# Mutating a minibinder against acireductone dioxygenase

The target is acireductone dioxygenase from Pseudomonas.

Target sequence: MTRLTVYHCSTPDIPNKVLSHLEDIAATLGELAIGFERAEATLPVSFEMSAEEVMTTCQGEVDAWMAKGGYESVDVLSIDEDHGQQTSTRSQWLREHRVAGKWVLCVVAGRVQLSLHAGDYVYAVLCERDDRITVPAGMAYWLDMSDRPRLVALRVLPDPDGWRPEYVEQPVHDRFQGFDD

Starting binder sequence: MGKVIKRFIKRHLEFFIRQLEKGDDSILSDFFRYKIYFIVRYPDFKKLLEKYKDDPKELLKVLKKIEKKLEGVSAEDFEKVFIKELEKVLKKLD

The two are predicted to dock like this:
């Protein structure tokens, strides 16, 4: 189930707010210009699919996002629990960073925690299949996954060269609860 | 919508040209990593990359010719002309 947990940065162990109703999640994120919506139909993506098969299956929705303007590339983030966790791979997503323009996370299979750092607060979104989160330009974030991750997601990105993280100098991600708590 | 598609195609052509000019020919053997959406949307472009996998210098020339053919093309017609130019190049390789 999709869940939003809001933390004040001074108390990273204590939630200020925990929301599970989609309208409440969308309204809360919307105050920060963070988009939240659900796909109209579940796309038939499986964890066994190659990146090309995933993209082909999702092309109609991706076309719709790209047609809105401001997006220059799309990639597939596919994580298979059977391969275990590579420290260097996990650190690339887990370390707090930003991208220069607005971007969209489309979860098409599995789950991931998207944590957004805005001012003195962290907005931790436990995303599941069909969740679509639009992240404002320059908003700092990180992704966290289970110890046994299962995820297929699309990133609709503002840079034609793909995912271009700008890592934050004093990141806070280490202080907050991860996907597994 | 036509303006968005025109920008998308132009940016991706520029990306491939830039990588080939740098001598990064890994893009020819592992292109799904670089631009998976673009090659799914334009499957003739994927075929072009596959056919030139051993000749990156010639691919660069071909992409620059396509880019030049697209100069001055309206946003409304841009995608159609791009697809047509890809088909022309592939026919010559048959």
């Amino acid at each position: 189930m999709t869940r939003l947990t809001v933390y004040h940065c001074s108390t990273p162990d204590i939630p200020n707010k925990v929301l599970s109703h989609l309208e409440d999640i969308a309204a809360t994120l919307g105050e920060l210009a963070i988009g939240f919506e659900r796909a109209e139909a579940t796309l038939p993506v499986s964890f066994e699919m190659s990146a090309e098969e995933v993209m082909t299956t999702c092309q109609g929705e991706v076309d719709a996002w790209m047609a809105k303007g401001g997006y220059e590339s799309v990639d597939v983030l596919s994580i298979d629990e059977d391969h275990g966790q590579q420290t260097s791979t996990r650190s690339q997503w887990l370390r707090e960073h930003r991208v220069a323009g607005k971007w969209v996370l489309c979860v098409v299979a599995g789950r991931v925690q998207l944590s957004l750092h805005a001012g003195d607060y962290v907005y931790a979104v436990l995303c599941e299949r069909d969740d679509r989160i639009t992240v404002p330009a320059g908003m700092a974030y990180w992704l966290d996954m289970s110890d046994r991750p299962r995820l297929v997601a699309l990133r609709v990105l503002p840079d034609p060269d793909g995912w271009r993280p700008e890592y934050v100098e004093q990141p806070v991600h280490d202080r907050f609860q991860g996907f597994d708590d | 919508m036509g303006k968005v598609i025109k920008r998308f195609i132009k940016r991706h052509l520029e990306f491939f040209i830039r990588q080939l000019e740098k001598g990064d020919d890994s893009i020819l053997s592992d292109f799904f990593r670089y631009k998976i959406y673009f090659i799914v949307r334009y499957p003739d472009f994927k075929k072009l990359l596959e056919k030139y996998k051993d000749d990156p210098k010639e691919l660069l020339k071909v992409l620059k010719k396509i880019e030049k053919k697209l100069e001055g093309v309206s946003a409304e017609d841009f995608e159609k002309v791009f697809i047509k130019e890809l088909e022309k190049v592939l026919k010559k390789l048959d």

All structures and effects on binding described here are computed predictions, not measurements.

Trial 1. When F8R+V40M is introduced into the binder, the predicted complex is far weaker than with the parent sequence, meaning the best design so far. In the parent, Phe8 of helix 1 lies against the target's Met66 and Glu72, and Val40 of helix 3 against its Met55, Thr56 and Gln59. The variant cannot be placed reliably. A charge beside Met66 or a longer side chain beside Met55 could each be responsible.

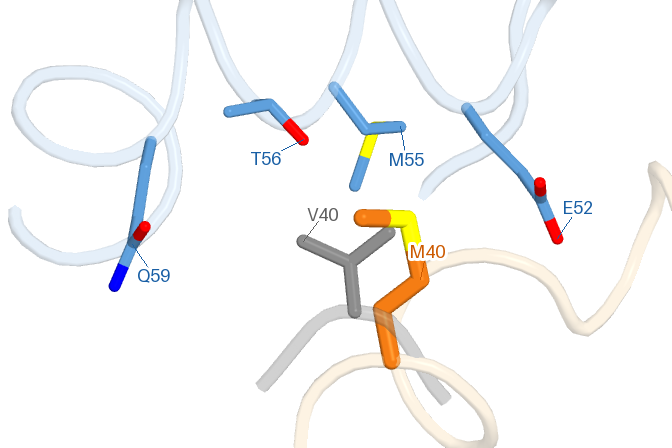
V40M beside target Glu52, Met55, Thr56 and Gln59, with the old side chain in gray, the new one in orange and target residues in blue. The close-ups each come from a single predicted structure, whose polar contacts are dashed; the text follows the consensus of the predictions, so the two can differ.

Trial 2. The F15E+Y37H variant's predicted affinity sinks far below the parent's. Binder Tyr37 sits among the target's Met55, Val62, Met66 and Val74 and hydrogen-bonds to its Asp63, while binder Phe15 rests on target Asp161. No dependable binding mode emerges for the variant. Histidine probably fills the hydrophobic site less well, and glutamate may be repelled by Asp161.

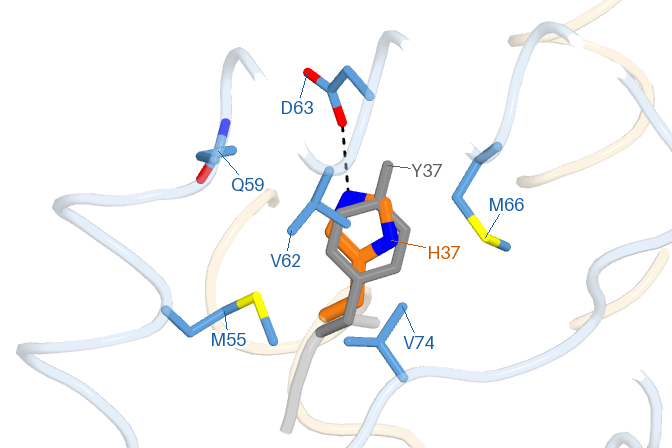
Y37H among target Met55, Val62, Asp63, Met66 and Val74.

Trial 3. Per the model, I36N+Y37F severely impairs recognition of the target. Binder Ile36 normally covers the target's Ala51, Glu52 and Met55, where a polar amide would seem a poor substitute. Phenylalanine keeps the ring at position 37 but lacks the hydroxyl that bonds to target Asp63. The variant's placement is uncertain, and the two costs cannot be separated.

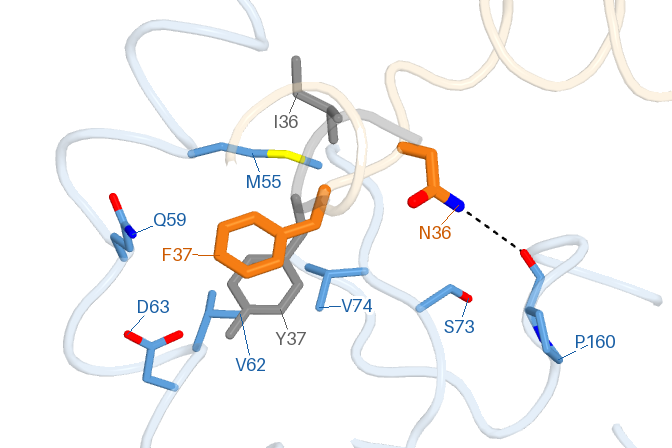
I36N+Y37F with target Met55, Val62, Asp63 and Val74.

Trial 4. R18H+Y37W, compared with the parent sequence, produces looser predicted binding. Trp37 keeps the hydrogen bond to target Asp63 and the packing against Met55, Val62 and Met66, but loses Val74. His18 gives up the arginine's salt bridge to target Asp161. Elsewhere, binder Val40 gains target Glu52, while binder Val4 leaves target Ala67 and Gly69. The site seems to admit the larger ring, perhaps by shifting the binder.

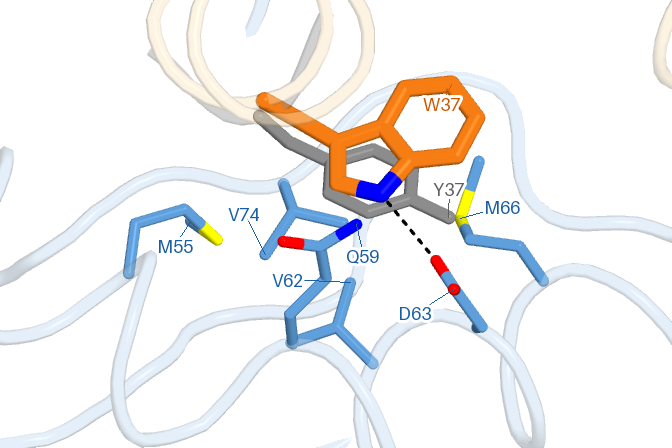
Y37W among target Met55, Val62, Asp63, Met66 and Val74.

Trial 5. Y37L+K46R gives what is expected to be a far poorer binder than the parent. Lys46, in binder helix 4, forms a salt bridge with target Glu52, which arginine could in principle preserve. Leucine has neither the ring nor the hydroxyl of Tyr37 and is the more drastic change, though there is no trustworthy structure to settle the cause.

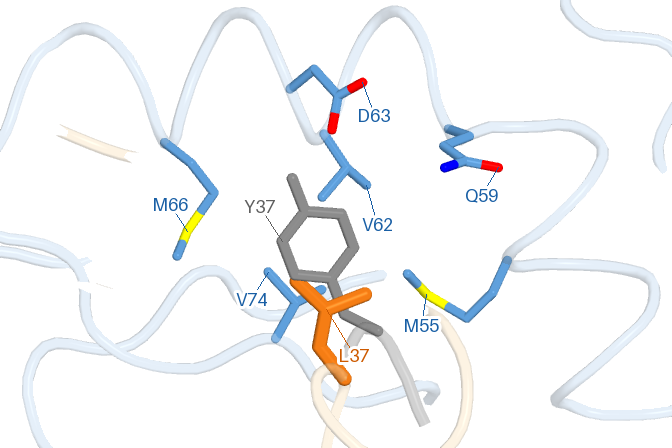
Y37L with target Met55, Val62, Asp63, Met66 and Val74.

Trial 6. When R7G+F15K is introduced, the modelled complex is much weaker. Glycine removes binder Arg7's salt bridge to target Glu72 and may destabilize helix 1. Lysine trades the aromatic contact of Phe15 with target Asp161 for a possible ion pair, but the geometry is too uncertain to say whether one forms.

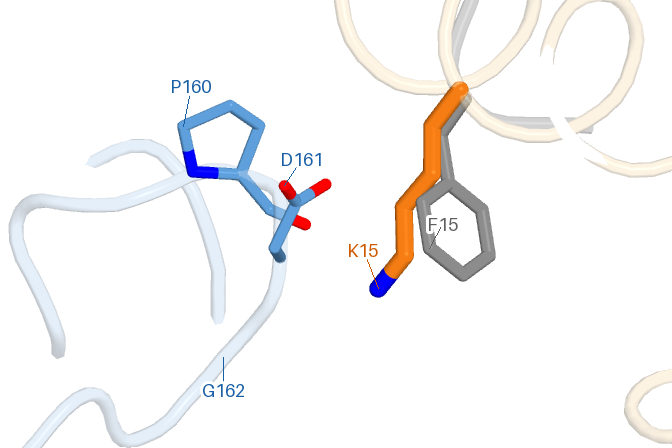
F15K, laid onto the parent's pose, near target Pro160, Asp161 and Gly162.

Trial 7. The H12D+K46N variant's computed affinity falls far below the parent's. Binder His12 hydrogen-bonds to the backbone of target Glu72, and binder Lys46 pairs with target Glu52. The variant finds no convincing position. Adding a carboxylate near one glutamate while removing the positive partner of another plausibly works against this acidic surface twice.

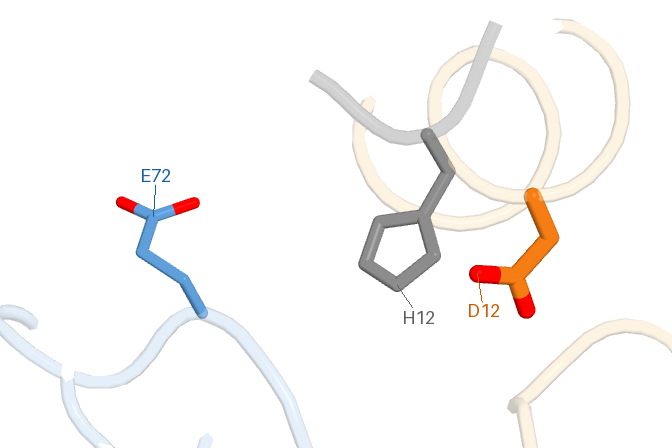
H12D beside target Glu72.

Trial 8. In the model, K35F+I36A greatly impairs recognition. The parent's loop residue Lys35 hydrogen-bonds to the backbone of target Pro160, which a phenylalanine side chain cannot do. Alanine offers much less surface than Ile36 to the target's Ala51, Glu52 and Met55. Either loss could explain why the variant has no well-defined binding mode.

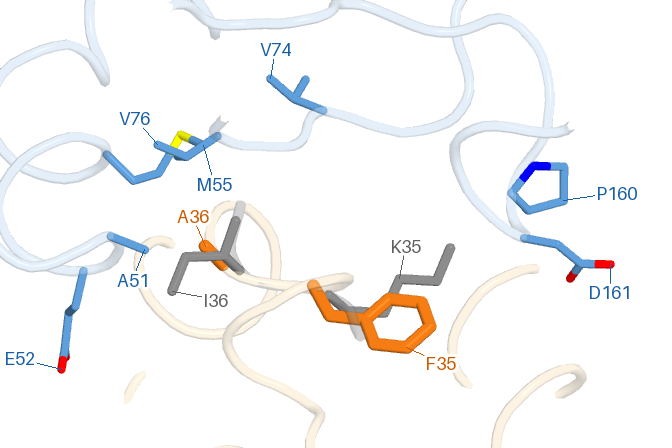
K35F+I36A with target Ala51, Glu52, Met55, Val74 and Pro160.

Trial 9. H12N+I36V, set against the parent, produces tighter predicted binding. Val36 retains the isoleucine's contacts with target Ala51, Glu52 and Met55, so a smaller branched side chain appears sufficient. Asn12 only grazes target Glu72, where histidine had a hydrogen bond to the backbone. These contacts do not explain the gain. The variant becomes the parent sequence.

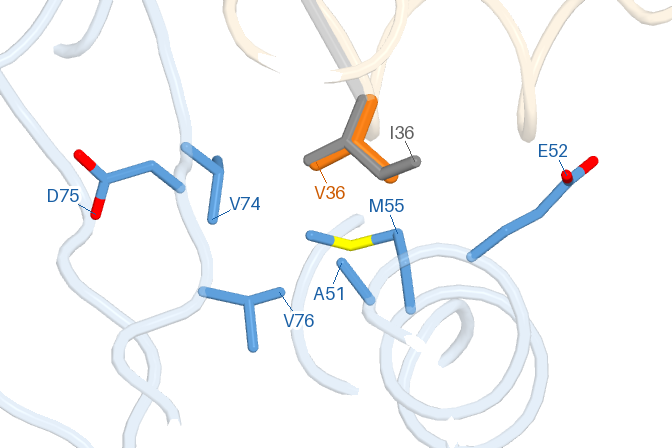
I36V beside target Ala51, Glu52, Met55 and Val74.

Trial 10. K3E+K35N makes a better predicted binder than the parent. Binder position 3 has no lasting target contact before or after, and Asn35 keeps the lysine's hydrogen bond to the backbone of target Pro160. Next door, binder Val36 and Tyr37 gain main-chain hydrogen bonds with Val74, on a target strand. The shorter residue at 35 may let this segment settle against the strand, outweighing the loss of binder Arg18's salt bridge to Asp161 and binder Val40's contact with Gln59. Both mutations are carried forward.

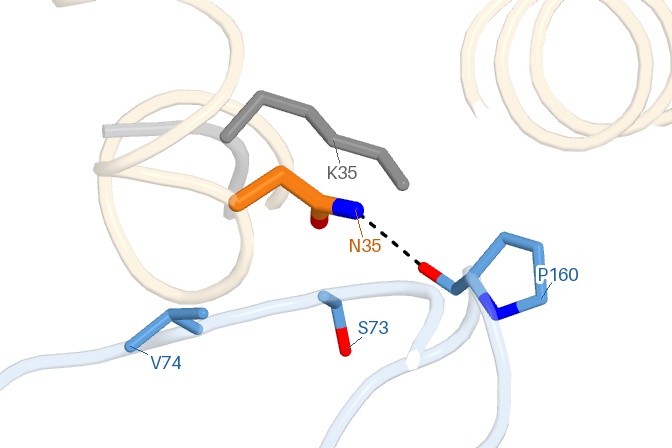
K35N near target Ser73, Val74 and Pro160.

Trial 11. When V4L+N35W is introduced, the predicted complex is far weaker. Leu4 keeps target Ala67 but loses Gly69. Trp35 lies against target Ser73 and Pro160 without the asparagine's hydrogen bond, and binder residues 36 and 37 lose their main-chain bonds to target Val74. The bulky indole may be holding the binder off the strand.

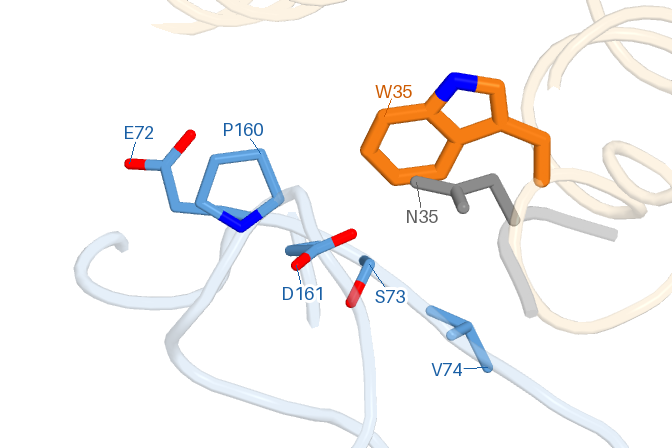
N35W with target Glu72, Ser73, Val74, Pro160 and Asp161.

Trial 12. The F15I+Y37L variant's expected affinity drops far below the parent's. Binder Phe15 covers target Pro160 and Asp161 in this parent, while binder Tyr37 occupies the hydrophobic site and bonds to target Asp63. With both rings gone, the model cannot settle on an arrangement, possibly because the smaller aliphatic side chains do not reach the same surfaces.

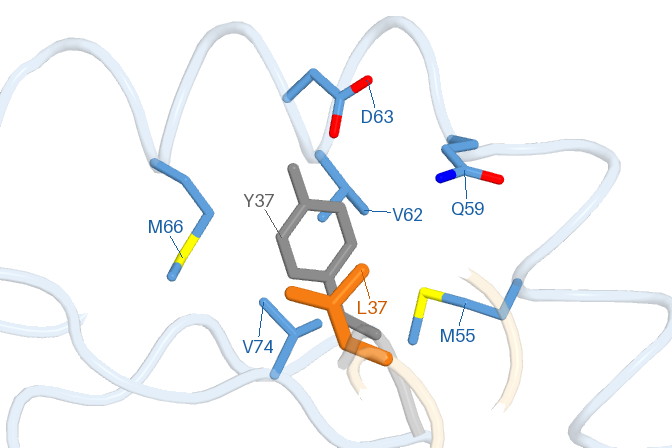
Y37L beside target Met55, Val62, Asp63, Met66 and Val74.

Trial 13. Per the model, F15N+N35I strongly impairs recognition. Asn15 exchanges packing on target Pro160 and Asp161 for a hydrogen bond to Asp161, and Ile35 loses the bond to Pro160 without finding another partner. Binder Arg18 regains its salt bridge, but the bonds from binder Asn12, Val36 and Tyr37 to the target backbone at Glu72 and Val74 disappear. New side-chain contacts apparently do not make up for releasing the strand.

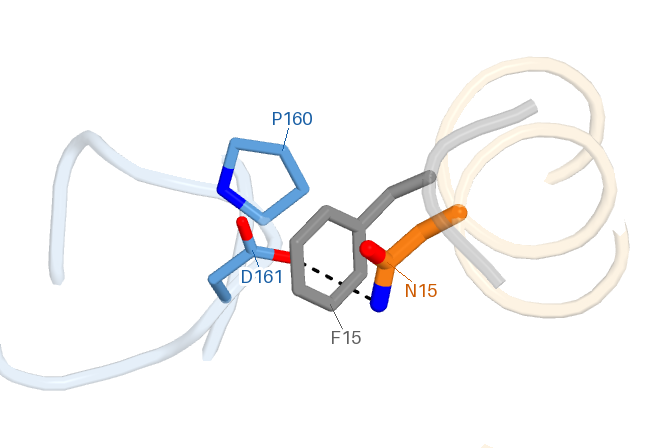
F15N beside target Pro160 and Asp161.

Trial 14. M1G+R41E, compared with the parent, produces far looser modelled binding. Binder Met1 touches target Ala67, and binder Arg41 forms a salt bridge with target Asp63. The variant has no reliable placement. Reversing the charge opposite Asp63 should be repulsive, although losing the methionine contact may also contribute.

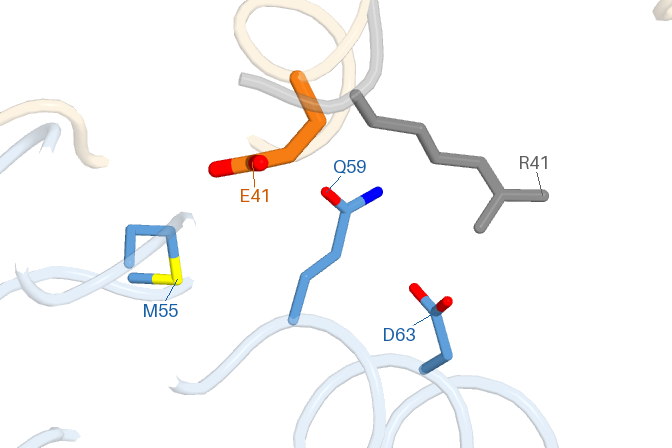
R41E, laid onto the parent's pose, with target Met55, Gln59 and Asp63.

Trial 15. V4K+Y37L yields a much poorer predicted binder than the parent. Lysine puts a long, charged side chain where Val4 fits against target Ala67 and Gly69, and leucine again removes the hydroxyl that reaches target Asp63. No credible complex results. Y37L has now fared badly with three different partners, which suggests a cost of its own, though it is not tested alone.

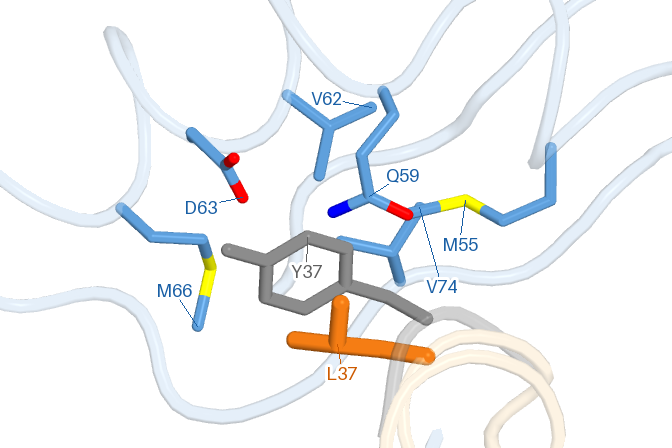
Y37L among target Met55, Val62, Asp63, Met66 and Val74.

Trial 16. When S26E+Y34K is introduced, the predicted complex is tighter. Tyr34, in binder helix 2, only brushes the target's Ser73, Val74 and Asp75, whereas Lys34 lies against target Asp161 and forms a salt bridge with it. Binder loop position 26 has no persistent target contact either way. The new ion pair is the likeliest explanation, although an indirect effect of Glu26 remains possible. This variant becomes the parent sequence.

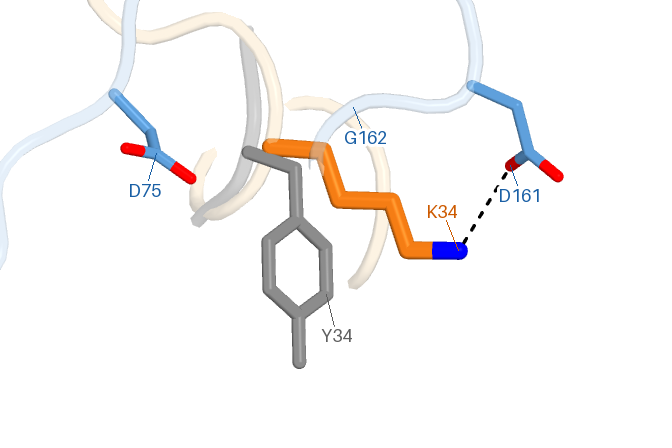
Y34K with target Asp75, Asp161 and Gly162.

Trial 17. The N12H+V36A variant's predicted affinity sinks far below the parent's. His12 keeps the hydrogen bond to the backbone of target Glu72 and adds a contact with Pro160. Ala36 retains target Met55 but loses Ala51, Glu52 and the main-chain bond to Val74. Binder Asn35, which in this parent engages the target strand from Glu72 to Val74, also lets go. Alanine may be too small to seat this segment, though the histidine could share the blame. The parent is retained.

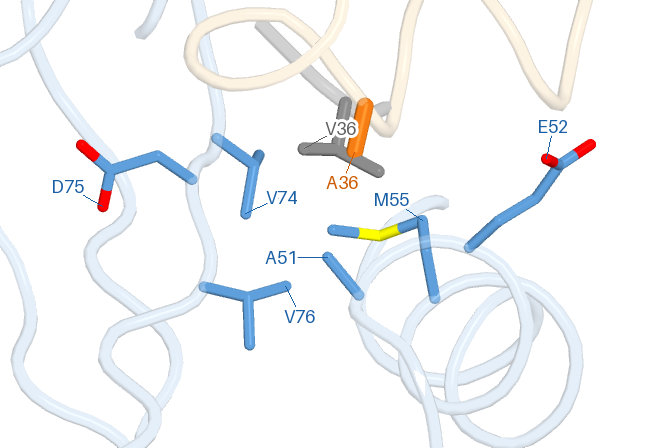
V36A beside target Ala51, Glu52, Met55 and Val74.

The best design overall is that of trial 16, which carries K3E+H12N+S26E+Y34K+K35N+I36V and is predicted to bind far better than the starting sequence, with a confidently modelled interface.

Final binder sequence: MGEVIKRFIKRNLEFFIRQLEKGDDEILSDFFRKNVYFIVRYPDFKKLLEKYKDDPKELLKVLKKIEKKLEGVSAEDFEKVFIKELEKVLKKLD

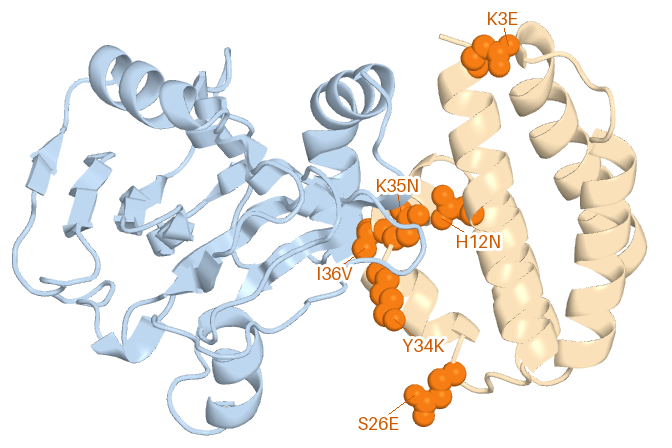
The final complex, with the target in pale blue, the binder in pale orange and the side chains that differ from the start as orange spheres.

The predictions favor a binder that covers the target's hydrophobic patch at Met55, Val62, Met66 and Val74 while hydrogen-bonding to the backbone of the adjoining strand. Tyrosine suits binder position 37, with a ring for the patch and a hydroxyl for target Asp63. Compact, branched valines serve at 36 and 40, and Val4, Phe8 and Phe15 extend the packing from helix 1. Small polar asparagines at 12 and 35, together with the main chain of 36 and 37, hold the target strand at Glu72 and Val74.

Around this core, the predictions favor positive side chains facing the target's acids: binder Arg7 and Arg11 for Glu72, Lys34 for Asp161, Arg41 for Asp63 and Lys46 for Glu52. They disfavor variants that replace Tyr37, Phe8 or Phe15, put alanine or asparagine at 36, put a large hydrophobic residue at 35, or place an acid at 12, 15 or 41. Because every mutation comes in a pair, these preferences for single positions remain inferences.